Mutating a nanobody against a Hyalangium acyl carrier protein

Target, the acyl carrier protein (possibly one domain of it): MHRLEPAPRRGPALDRDELVAWMQDAIREIRLDLSREQVEEEASLVHDLGFDSLALEGLMARVKARFPSVDLTPWYMRAAQHGQDSLATLVDFLLQMDARNPPREGDET

Starting nanobody (VHH): QVQLVESGGGLVQAGGSLRLSCAASGSISDILFTGWYRQAPGKQRELVAAIALLGSITYADSVKGRFTISRDNAKNTVYLQMNSLKPGDTAVYYCNLIQLYGGEFLSYWGQGTQVTVSS

Here is the predicted structure of the unmutated complex.
Amino acid sequence: MHRLEPAPRRGPALDRDELVAWMQDAIREIRLDLSREQVEEEASLVHDLGFDSLALEGLMARVKARFPSVDLTPWYMRAAQHGQDSLATLVDFLLQMDARNPPREGDET
Amino acid sequence: QVQLVESGGGLVQAGGSLRLSCAASGSISDILFTGWYRQAPGKQRELVAAIALLGSITYADSVKGRFTISRDNAKNTVYLQMNSLKPGDTAVYYCNLIQLYGGEFLSYWGQGTQVTVSS
């Protein structure tokens, strides 16, 4: 029996739950008036959480600090075309980006 | 409504330079992102360069060091200075603007300007 159908030997892939929690903390640091209950995965940043353009740029600066090579253009395009501007869409976008850029040796930081 | 008008394209020899302009007019509010894309025949449209509200700039790897994006906020105009042009830069170049207007993300495209680089 081959129970070794596990994921390939990819390095420390992004943990979705950790990324969601990190994003929730980042959002609340920008918007100190928001409670943890308000910052749920499916909340629209603009429609539900009331992000303006400066708050969005503040969040994206934190994303770029953690992911220096990220190209956020496709996420903005999806938000504009399909109204997909929730925390979940940004997390899932970052996960998809990581899958296309495999971890380098020694990426345990 | 926002209208984007590109200009500055044309025919140039390899090694030459061109400067593209994209002038935005209409109901402009909180511009989040302005950028240049290009599309060569038979290829998908690709990002060339972009500048965000707070000045963060992104370049495609293929143009880094040769192209420079800049903007003039007083004129609602974004520019692409293209130096050391190569035949592989031949494409229609499109301007894109994304703004937040009335709580909605809105995306606009120009009609495109042809850039042709001869060897």
């Amino acid at each position: 029996m081959h129970r070794l159908e596990p994921a390939p030997r990819r390095g420390p892939a992004l943990d979705r739950d950790e990324l969601v929690a990190w994003m929730q903390d980042a959002i609340r640091e920008i918007r100190l008036d928001l409670s943890r209950e308000q910052v749920e995965e499916e909340a629209s940043l603009v429609h539900d959480l009331g992000f303006d353009s400066l708050a969005l740029e503040g969040l994206m600066a934190r994303v770029k600090a953690r992911f220096p090579s990220v190209d956020l253009t496709p996420w903005y395009m999806r938000a504009a075309q399909h109204g997909q501007d929730s925390l979940a869409t940004l997390v899932d976008f970052l996960l998809q980006m990581d899958a296309r850029n495999p971890p380098r040796e020694g990426d345990e930081t | 409504q926002v209208q984007l008008v590109e200009s500055g394209g044309g025919l140039v020899q390899a090694g030459g330079s061109l400067r593209l302009s994209c002038a935005a007019s209409g109901s402009i509010s909180d511009i989040l992102f302005t950028g240049w894309y290009r599309q060569a025949p038979g290829k998908q449209r690709e990002l060339v360069a972009a500048i965000a509200l707070l000045g963060s700039i992104t370049y495609a790897d293929s143009v880094k060091g040769r192209f420079t994006i800049s903007r003039d906020n007083a004129k609602n105009t974004v520019y692409l200075q293209m130096n050391s042009l190569k035949p592989g830069d031949t494409a229609v170049y499109y301007c894109n603007l994304i703004q937040l207007y009335g709580g909605e993300f809105l995306s606009y495209w120009g009609q495109g300007t042809q850039v042709t680089v001869s060897s």

The modelled site is mostly helical. The binder's CDR1 lies against target S53, L56, T73 and Y76, and CDR2 meets E57 and K64. CDR3 covers a largely nonpolar patch including V46, Y76, M77, A79 and A80, bordered by the acidic loop residues D52 and D85.

All structures and mutation effects here are computed predictions, not measurements. Numbering runs sequentially along each chain, without an antibody scheme. Mutated residues belong to the binder, and the residues they contact belong to the target. Each design is compared with the baseline, the best sequence so far.

Design 1 combines L100Y, E104A and S107Y in CDR3. L100 rests on target V46 and D52, while E104 grazes H47 and S107 grazes A80. How do two tyrosines and an alanine fare?

Result: The design comes out behind in the prediction, with no reliable binding pose. Tyrosine may be too bulky at 100, but the three mutations cannot be separated.

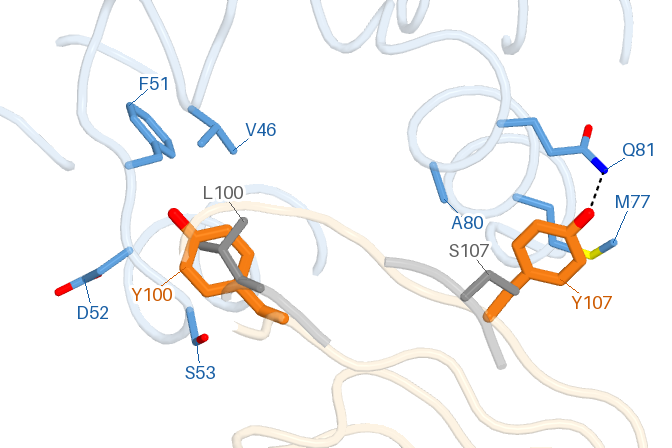
L100Y and S107Y near target V46, D52 and A80, with old side chains gray, new ones orange and target residues blue. Each close-up shows one of several predicted models, with close polar atoms joined by dashes; the text counts only contacts that most of the models share.

Design 2 makes F105W alone. F105 sits among target V46, L56, Y76, A79, A80 and D85. What does a larger ring do here?

Result: It scores above the baseline. W105 keeps all those neighbors, adds W75 and hydrogen-bonds to D85. The indole probably fills the hollow more fully while offering an NH that phenylalanine lacks. F105W is carried forward.

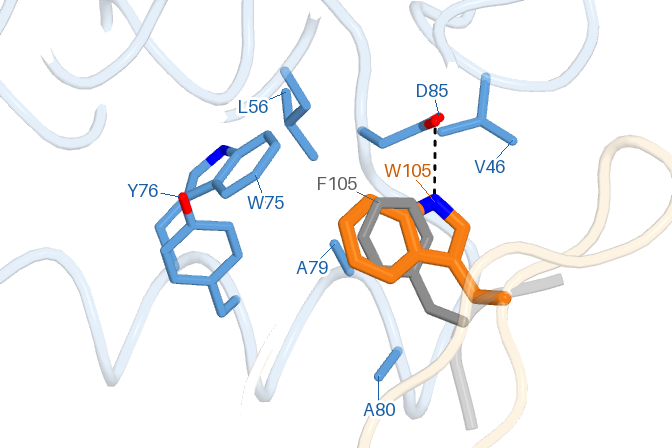
F105W among target V46, W75, Y76 and D85.

Design 3 makes I98N, L100P and W105F. I98 touches target A80, L100 touches V46, D52 and L56, and W105 sits in its hollow. How does this reworked CDR3 compare?

Result: It underperforms in silico. N98 has no lasting contact, P100 trades L56 for S53, and F105 keeps only V46, Y76 and A79. Reduced nonpolar packing and the lost D85 bond are plausible causes.

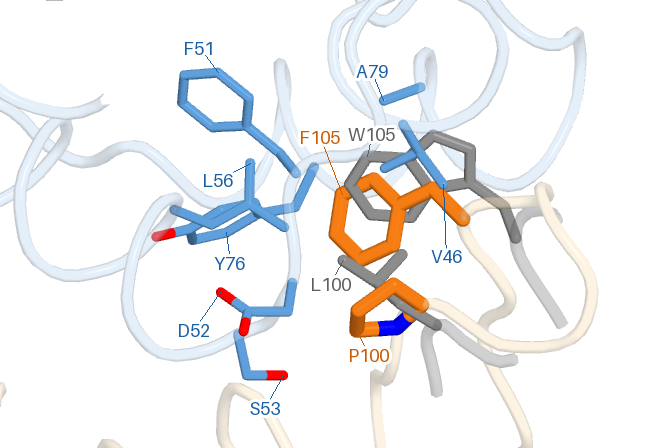
W105F and L100P with target V46, D52, L56 and Y76.

Design 4 makes L100I, G103K and S107E. L100 lies on target V46, D52 and L56, G103 skims V46 and H47, and S107 skims A80. What follows from an isomer swap and two new charges?

Result: The combination is computed to be favorable. I100 holds V46 and D52, K103 stays peripheral, and E107 packs against Q81 and hydrogen-bonds to it. That bond may help, though no mutation is isolated. All three join the baseline.

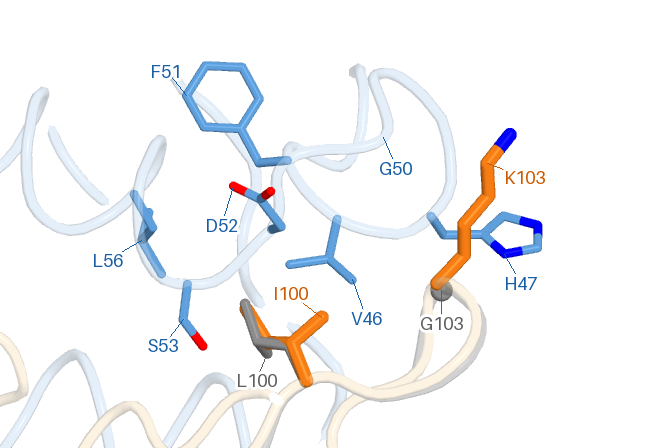
L100I and G103K near target V46, H47, G50 and D52.

Design 5 makes only I100N. I100 lies against target V46 and D52. Can a polar side chain of similar size do its job?

Result: The design scores far below the baseline. N100 bonds to the target's F51 backbone but gives up both packing contacts, and binder L32 loses E57 and Y76. One hydrogen bond apparently cannot replace nonpolar cover over V46.

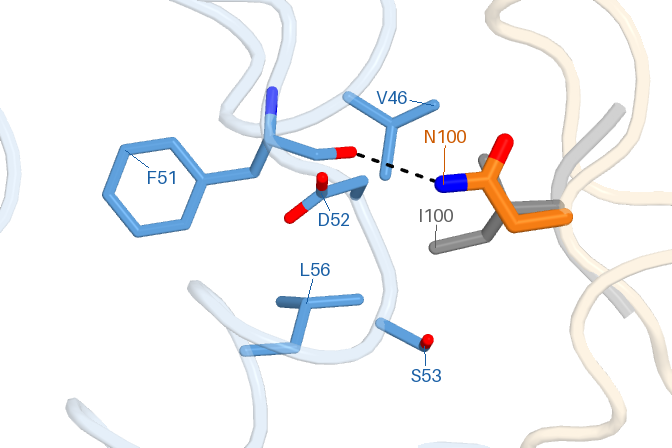
I100N beside target V46, F51 and D52.

Design 6 pairs F33L in CDR1 with I98L in CDR3. F33 contacts target T73 and Y76, and I98 contacts A80. How do two leucines compare?

Result: They come out ahead in the prediction. L33 keeps only Y76, while L98 spans Y76, M77 and A80. Leucine's shape may suit this nonpolar helix face, although the credit belongs to the pair. Both are carried forward.

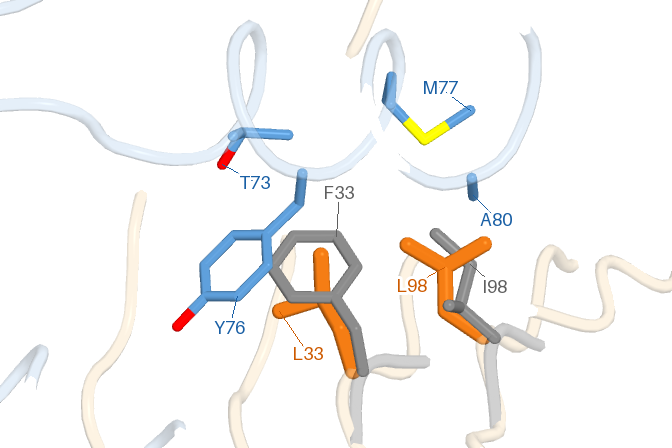
I98L and F33L with target T73, Y76, M77 and A80.

Design 7 makes A52T and E104R. Binder A52, in CDR2, only brushes target E57, and E104 brushes V46. Do a hydroxyl and a charge reversal matter?

Result: The prediction is essentially unchanged, so the baseline stays. T52 packs against E57 and hydrogen-bonds to it, while R104 remains marginal. The bond may merely replace one that E57 could make with water.

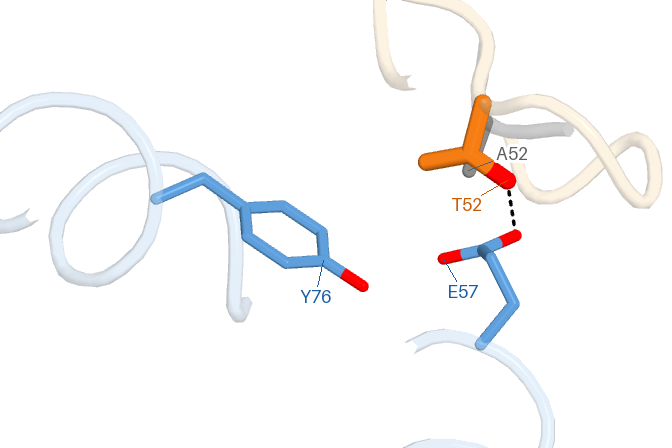
A52T near target E57 and Y76.

Design 8 makes L54F, S56N and I100D. In CDR2, binder L54 leans on target E57 and S56 hydrogen-bonds to K64. I100 covers V46 and D52. What happens when both loops change?

Result: It falls far behind in the prediction and yields no trustworthy pose. Aspartate would put a negative charge beside target D52 and remove cover from V46. That fits design 5, though the CDR2 mutations may contribute.

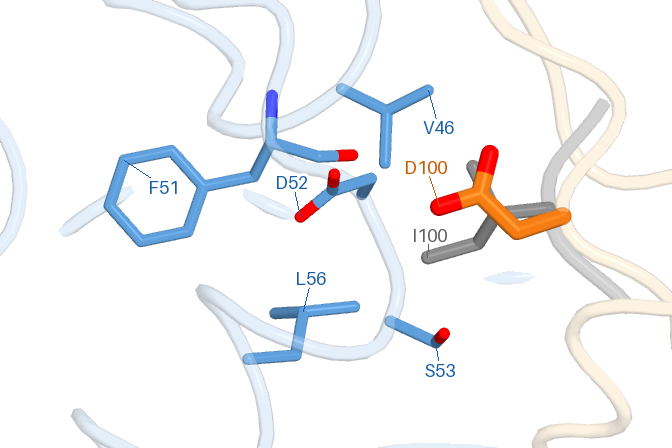
I100D near target V46 and D52.

Design 9 makes I31L, L53I and I100G. I31 grazes target S53, binder L53 contacts target S53, L54 and E57, and I100 covers V46 and D52. How do two isomer swaps and a glycine fare?

Result: The design underperforms badly in silico. L31 has no stable contact, I53 retains only E57, and G100 bonds to S53 through its backbone. Binder L98 also loses M77, and E107 its packing on Q81. Removing the side chain at 100 probably matters, perhaps along with the thinner packing at 53.

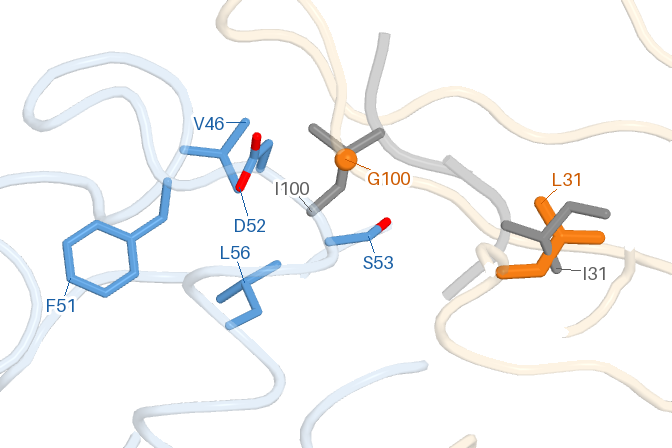
I100G and I31L near target V46, D52 and S53.

Design 10 makes L32G, S56G and E107K. L32 spans target S53, L56, E57 and Y76, S56 bonds to K64, and E107 bonds to Q81. What do two glycines and a reversed charge do?

Result: They are computed to be strongly unfavorable. G32 offers only a backbone bond to Y76, G56 leaves K64, and K107 bonds to the Q81 backbone. Binder Y37, L47 and L98 also lose contacts. The loss of L32's broad packing is a likely cause, though it is not isolated.

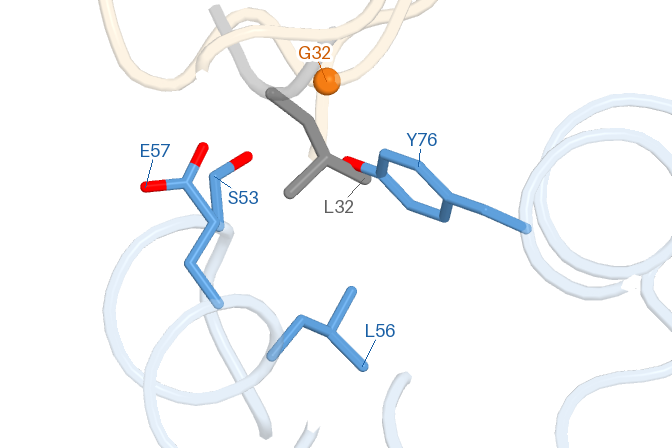
L32G with target S53, L56, E57 and Y76.

Design 11 pairs L54G with E104R. Binder L54 rests on target E57, and E104 skims V46. Does this leucine's side chain count?

Result: The design scores about level with the baseline and is not kept. G54 and R104 make only glancing contact, while binder T58 gains a bond to target D71. The leucine seems dispensable, perhaps because a charged glutamate offers it little nonpolar surface.

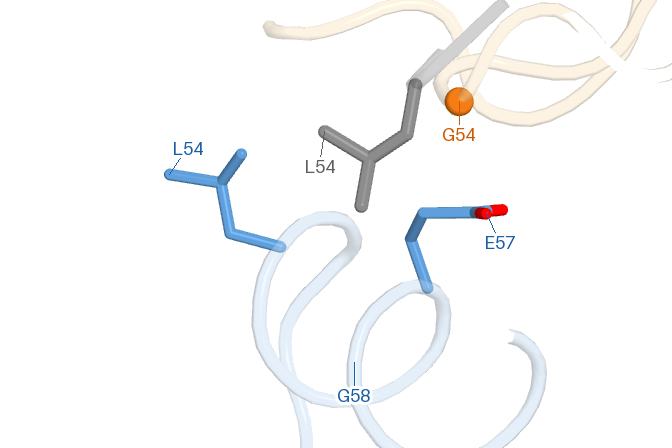
L54G near target L54, E57 and G58.

Design 12 makes A52T, S56V and E104R. A52 and E104 lightly touch target E57 and V46, respectively, and S56 hydrogen-bonds to K64. What does valine add to the mutations of design 7?

Result: There is little computed difference, and the baseline stands. T52 again bonds to E57, while V56 hardly reaches K64. Since design 7 is also neutral, the serine's bond appears to contribute little.

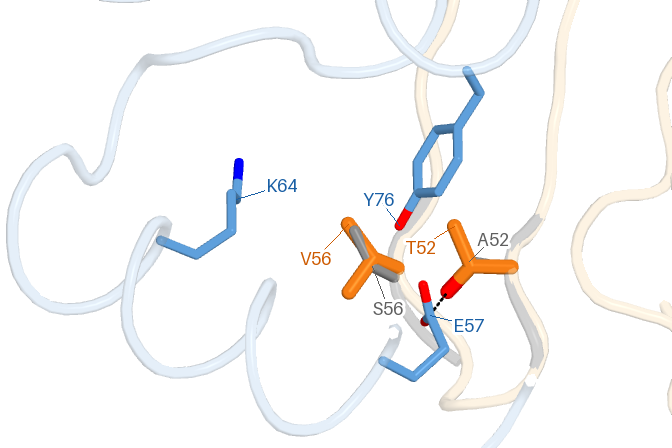
A52T and S56V with target E57 and K64.

Design 13 makes L54G, S56R and N96T. Binder L54 contacts target E57, S56 bonds to K64, and N96 grazes M77. How does arginine fare near both an acid and a base?

Result: The prediction is about even, and nothing is carried forward. R56 forms a salt bridge with E57 and lies against K64, G54's backbone bonds to E57, and T96 still grazes M77. Competition from water and the nearby positive lysine may offset the bridge.

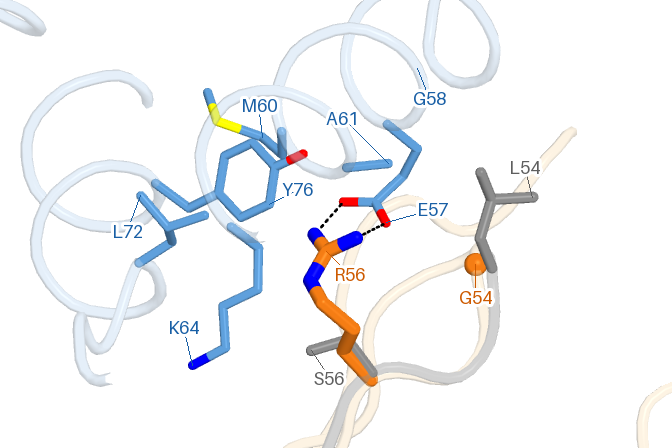
S56R and L54G with target E57, G58 and K64.

Design 14 pairs A52G with L98I. A52 brushes target E57, and L98 covers Y76, M77 and A80. Do these small changes register?

Result: The pair scores below the baseline. G52 still brushes E57, and I98 loses M77. Poorer coverage of that methionine could be responsible, as could a more flexible CDR2.

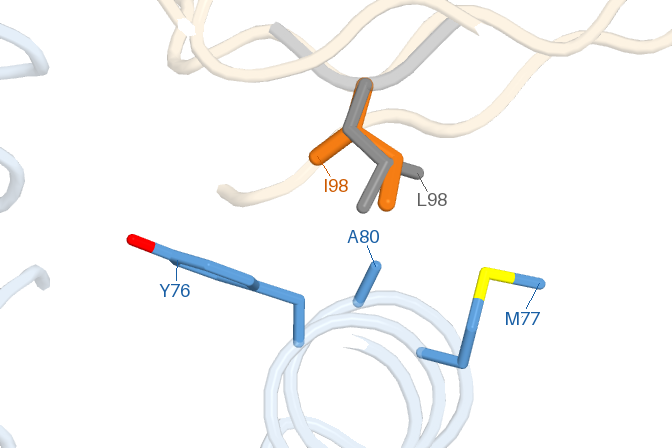
L98I against target Y76, M77 and A80.

Design 15 makes L98I, I100V and K103L. L98 covers target Y76, M77 and A80, I100 covers V46 and D52, and K103 skims V46, H47 and G50. What do three aliphatic replacements do?

Result: They roughly tie in silico and are not adopted. This time I98 keeps M77 and loses Y76. V100 holds V46 and D52, adding L56 and a backbone bond to S53, while L103 stays peripheral. Valine seems to preserve the packing needed at 100.

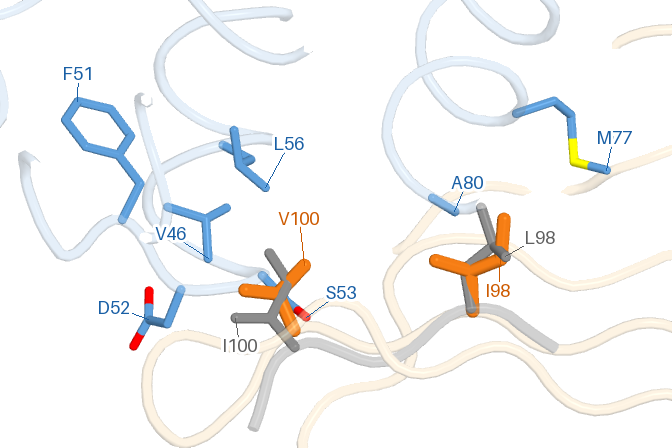
I100V and L98I with target V46, D52, M77 and A80.

Design 16 makes L33Q, A52T and L106E. L33 rests on target Y76, A52 brushes E57, and L106 has no regular contact. How does a more polar surface compare?

Result: The prediction hardly moves, leaving the baseline in place. Q33 bonds to T73, T52 bonds to E57, and E106 stays off the target. Binder D30 gains bonds to S53 but approaches the like-charged target D52, so gains and losses may cancel.

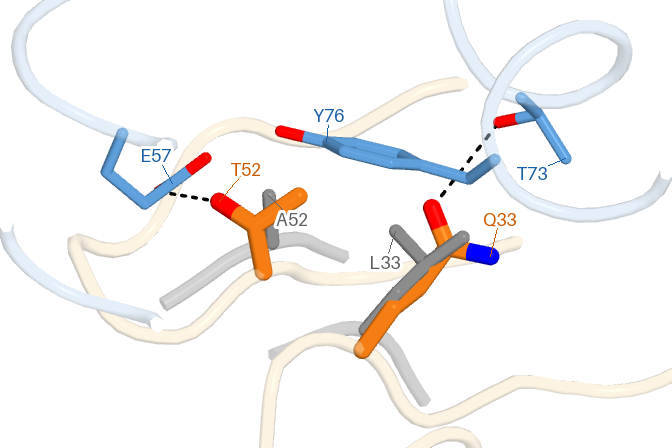
L33Q and A52T with target E57, T73 and Y76.

Design 17 pairs K103G with E107Q. K103 skims target V46, H47 and G50, and E107 hydrogen-bonds to Q81. What happens without these two charges?

Result: The design comes out behind in the prediction. G103 remains marginal, and Q107 only grazes M77 and Q81. Because design 15 tolerates losing the lysine, the missing Q81 bond is the likelier cause.

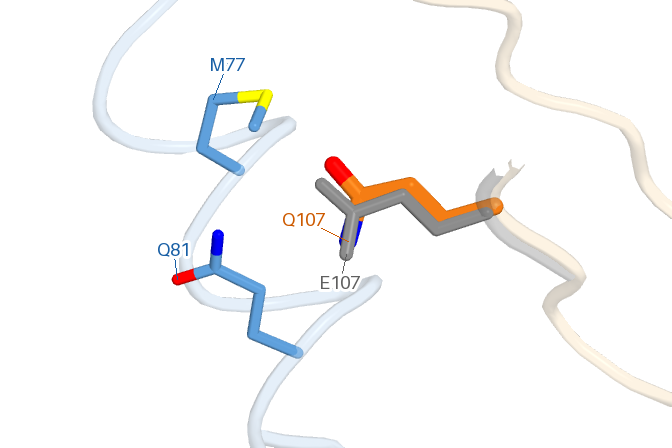
E107Q near target M77 and Q81.

Design 18 pairs D30T with L53H. D30's backbone bonds to target S53, and binder L53 lies across target S53, L54 and E57. How do threonine and histidine compare?

Result: They score far below the baseline. T30 touches S53 without the bond, and H53 hydrogen-bonds to E57 but loses target S53 and L54. Design 9 narrows the same footprint, suggesting that leucine's packing matters, though neither design isolates it.

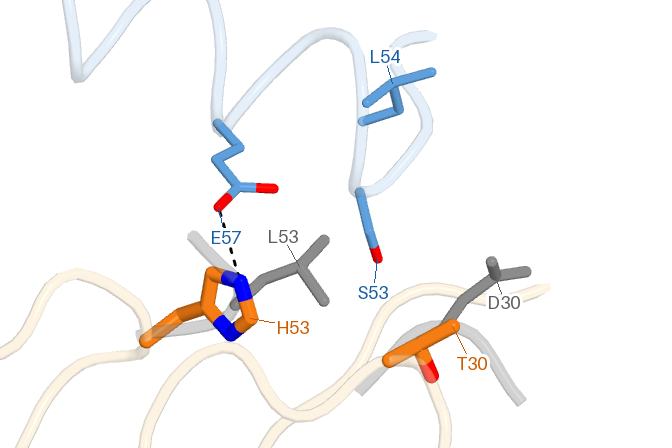
L53H and D30T with target S53, L54 and E57.

Design 19 pairs L32I with L33E. L32 spans target S53, L56, E57 and Y76, and L33 touches Y76. What do an isomer and an acid do in CDR1?

Result: The computed outcome is about the same, so the baseline stays. I32 keeps S53, L56 and Y76, while E33 only skims T73 and M77. Position 32 seems to supply the important packing, leaving 33 tolerant.

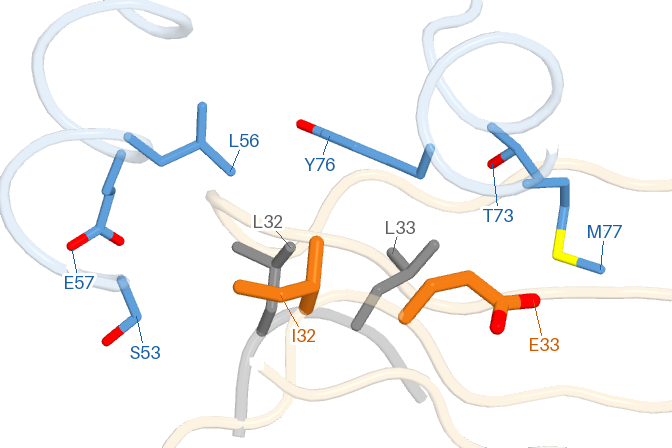
L32I and L33E with target S53, L56, T73 and Y76.

The overall best is design 6, carrying F33L, I98L, L100I, G103K, F105W and S107E. It comes out far ahead of the start in the prediction, with a confidently modelled interface.

Its sequence: QVQLVESGGGLVQAGGSLRLSCAASGSISDILLTGWYRQAPGKQRELVAAIALLGSITYADSVKGRFTISRDNAKNTVYLQMNSLKPGDTAVYYCNLLQIYGKEWLEYWGQGTQVTVSS

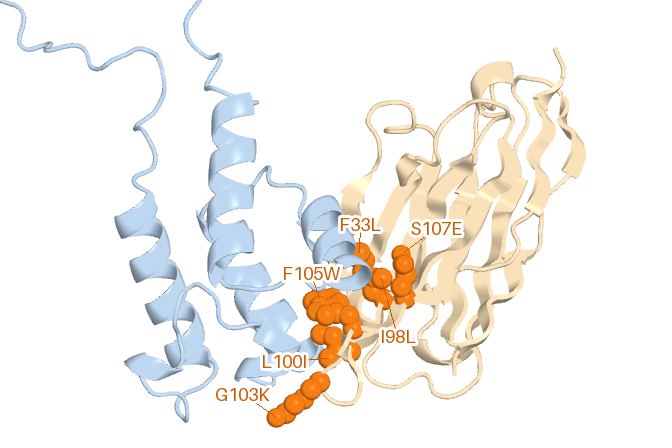
The whole final complex, with the target pale blue, the binder pale orange and side chains that differ from the start as orange spheres.

The predictions favor a nonpolar CDR3 core. The clearest preferences are tryptophan at binder position 105, filling the hollow by target W75 and Y76 and bonding to D85, and a compact aliphatic residue such as isoleucine or valine at 100, over V46. Combined mutations also point to leucine at 98 across Y76, M77 and A80, glutamate at 107 for Q81, leucine or isoleucine at 32 on L56 and Y76, and leucine at 53 against target S53 and L54.

Binder positions 33, 54, 56, 103 and 104 tolerate varied side chains, and extra bonds to target E57 bring no predicted gain. The predictions argue against asparagine at 100 and, less directly, against aspartate, glycine, proline or tyrosine there, glycine at 32 and histidine at 53. Above all, they disfavor giving up nonpolar packing in the core for a lone hydrogen bond.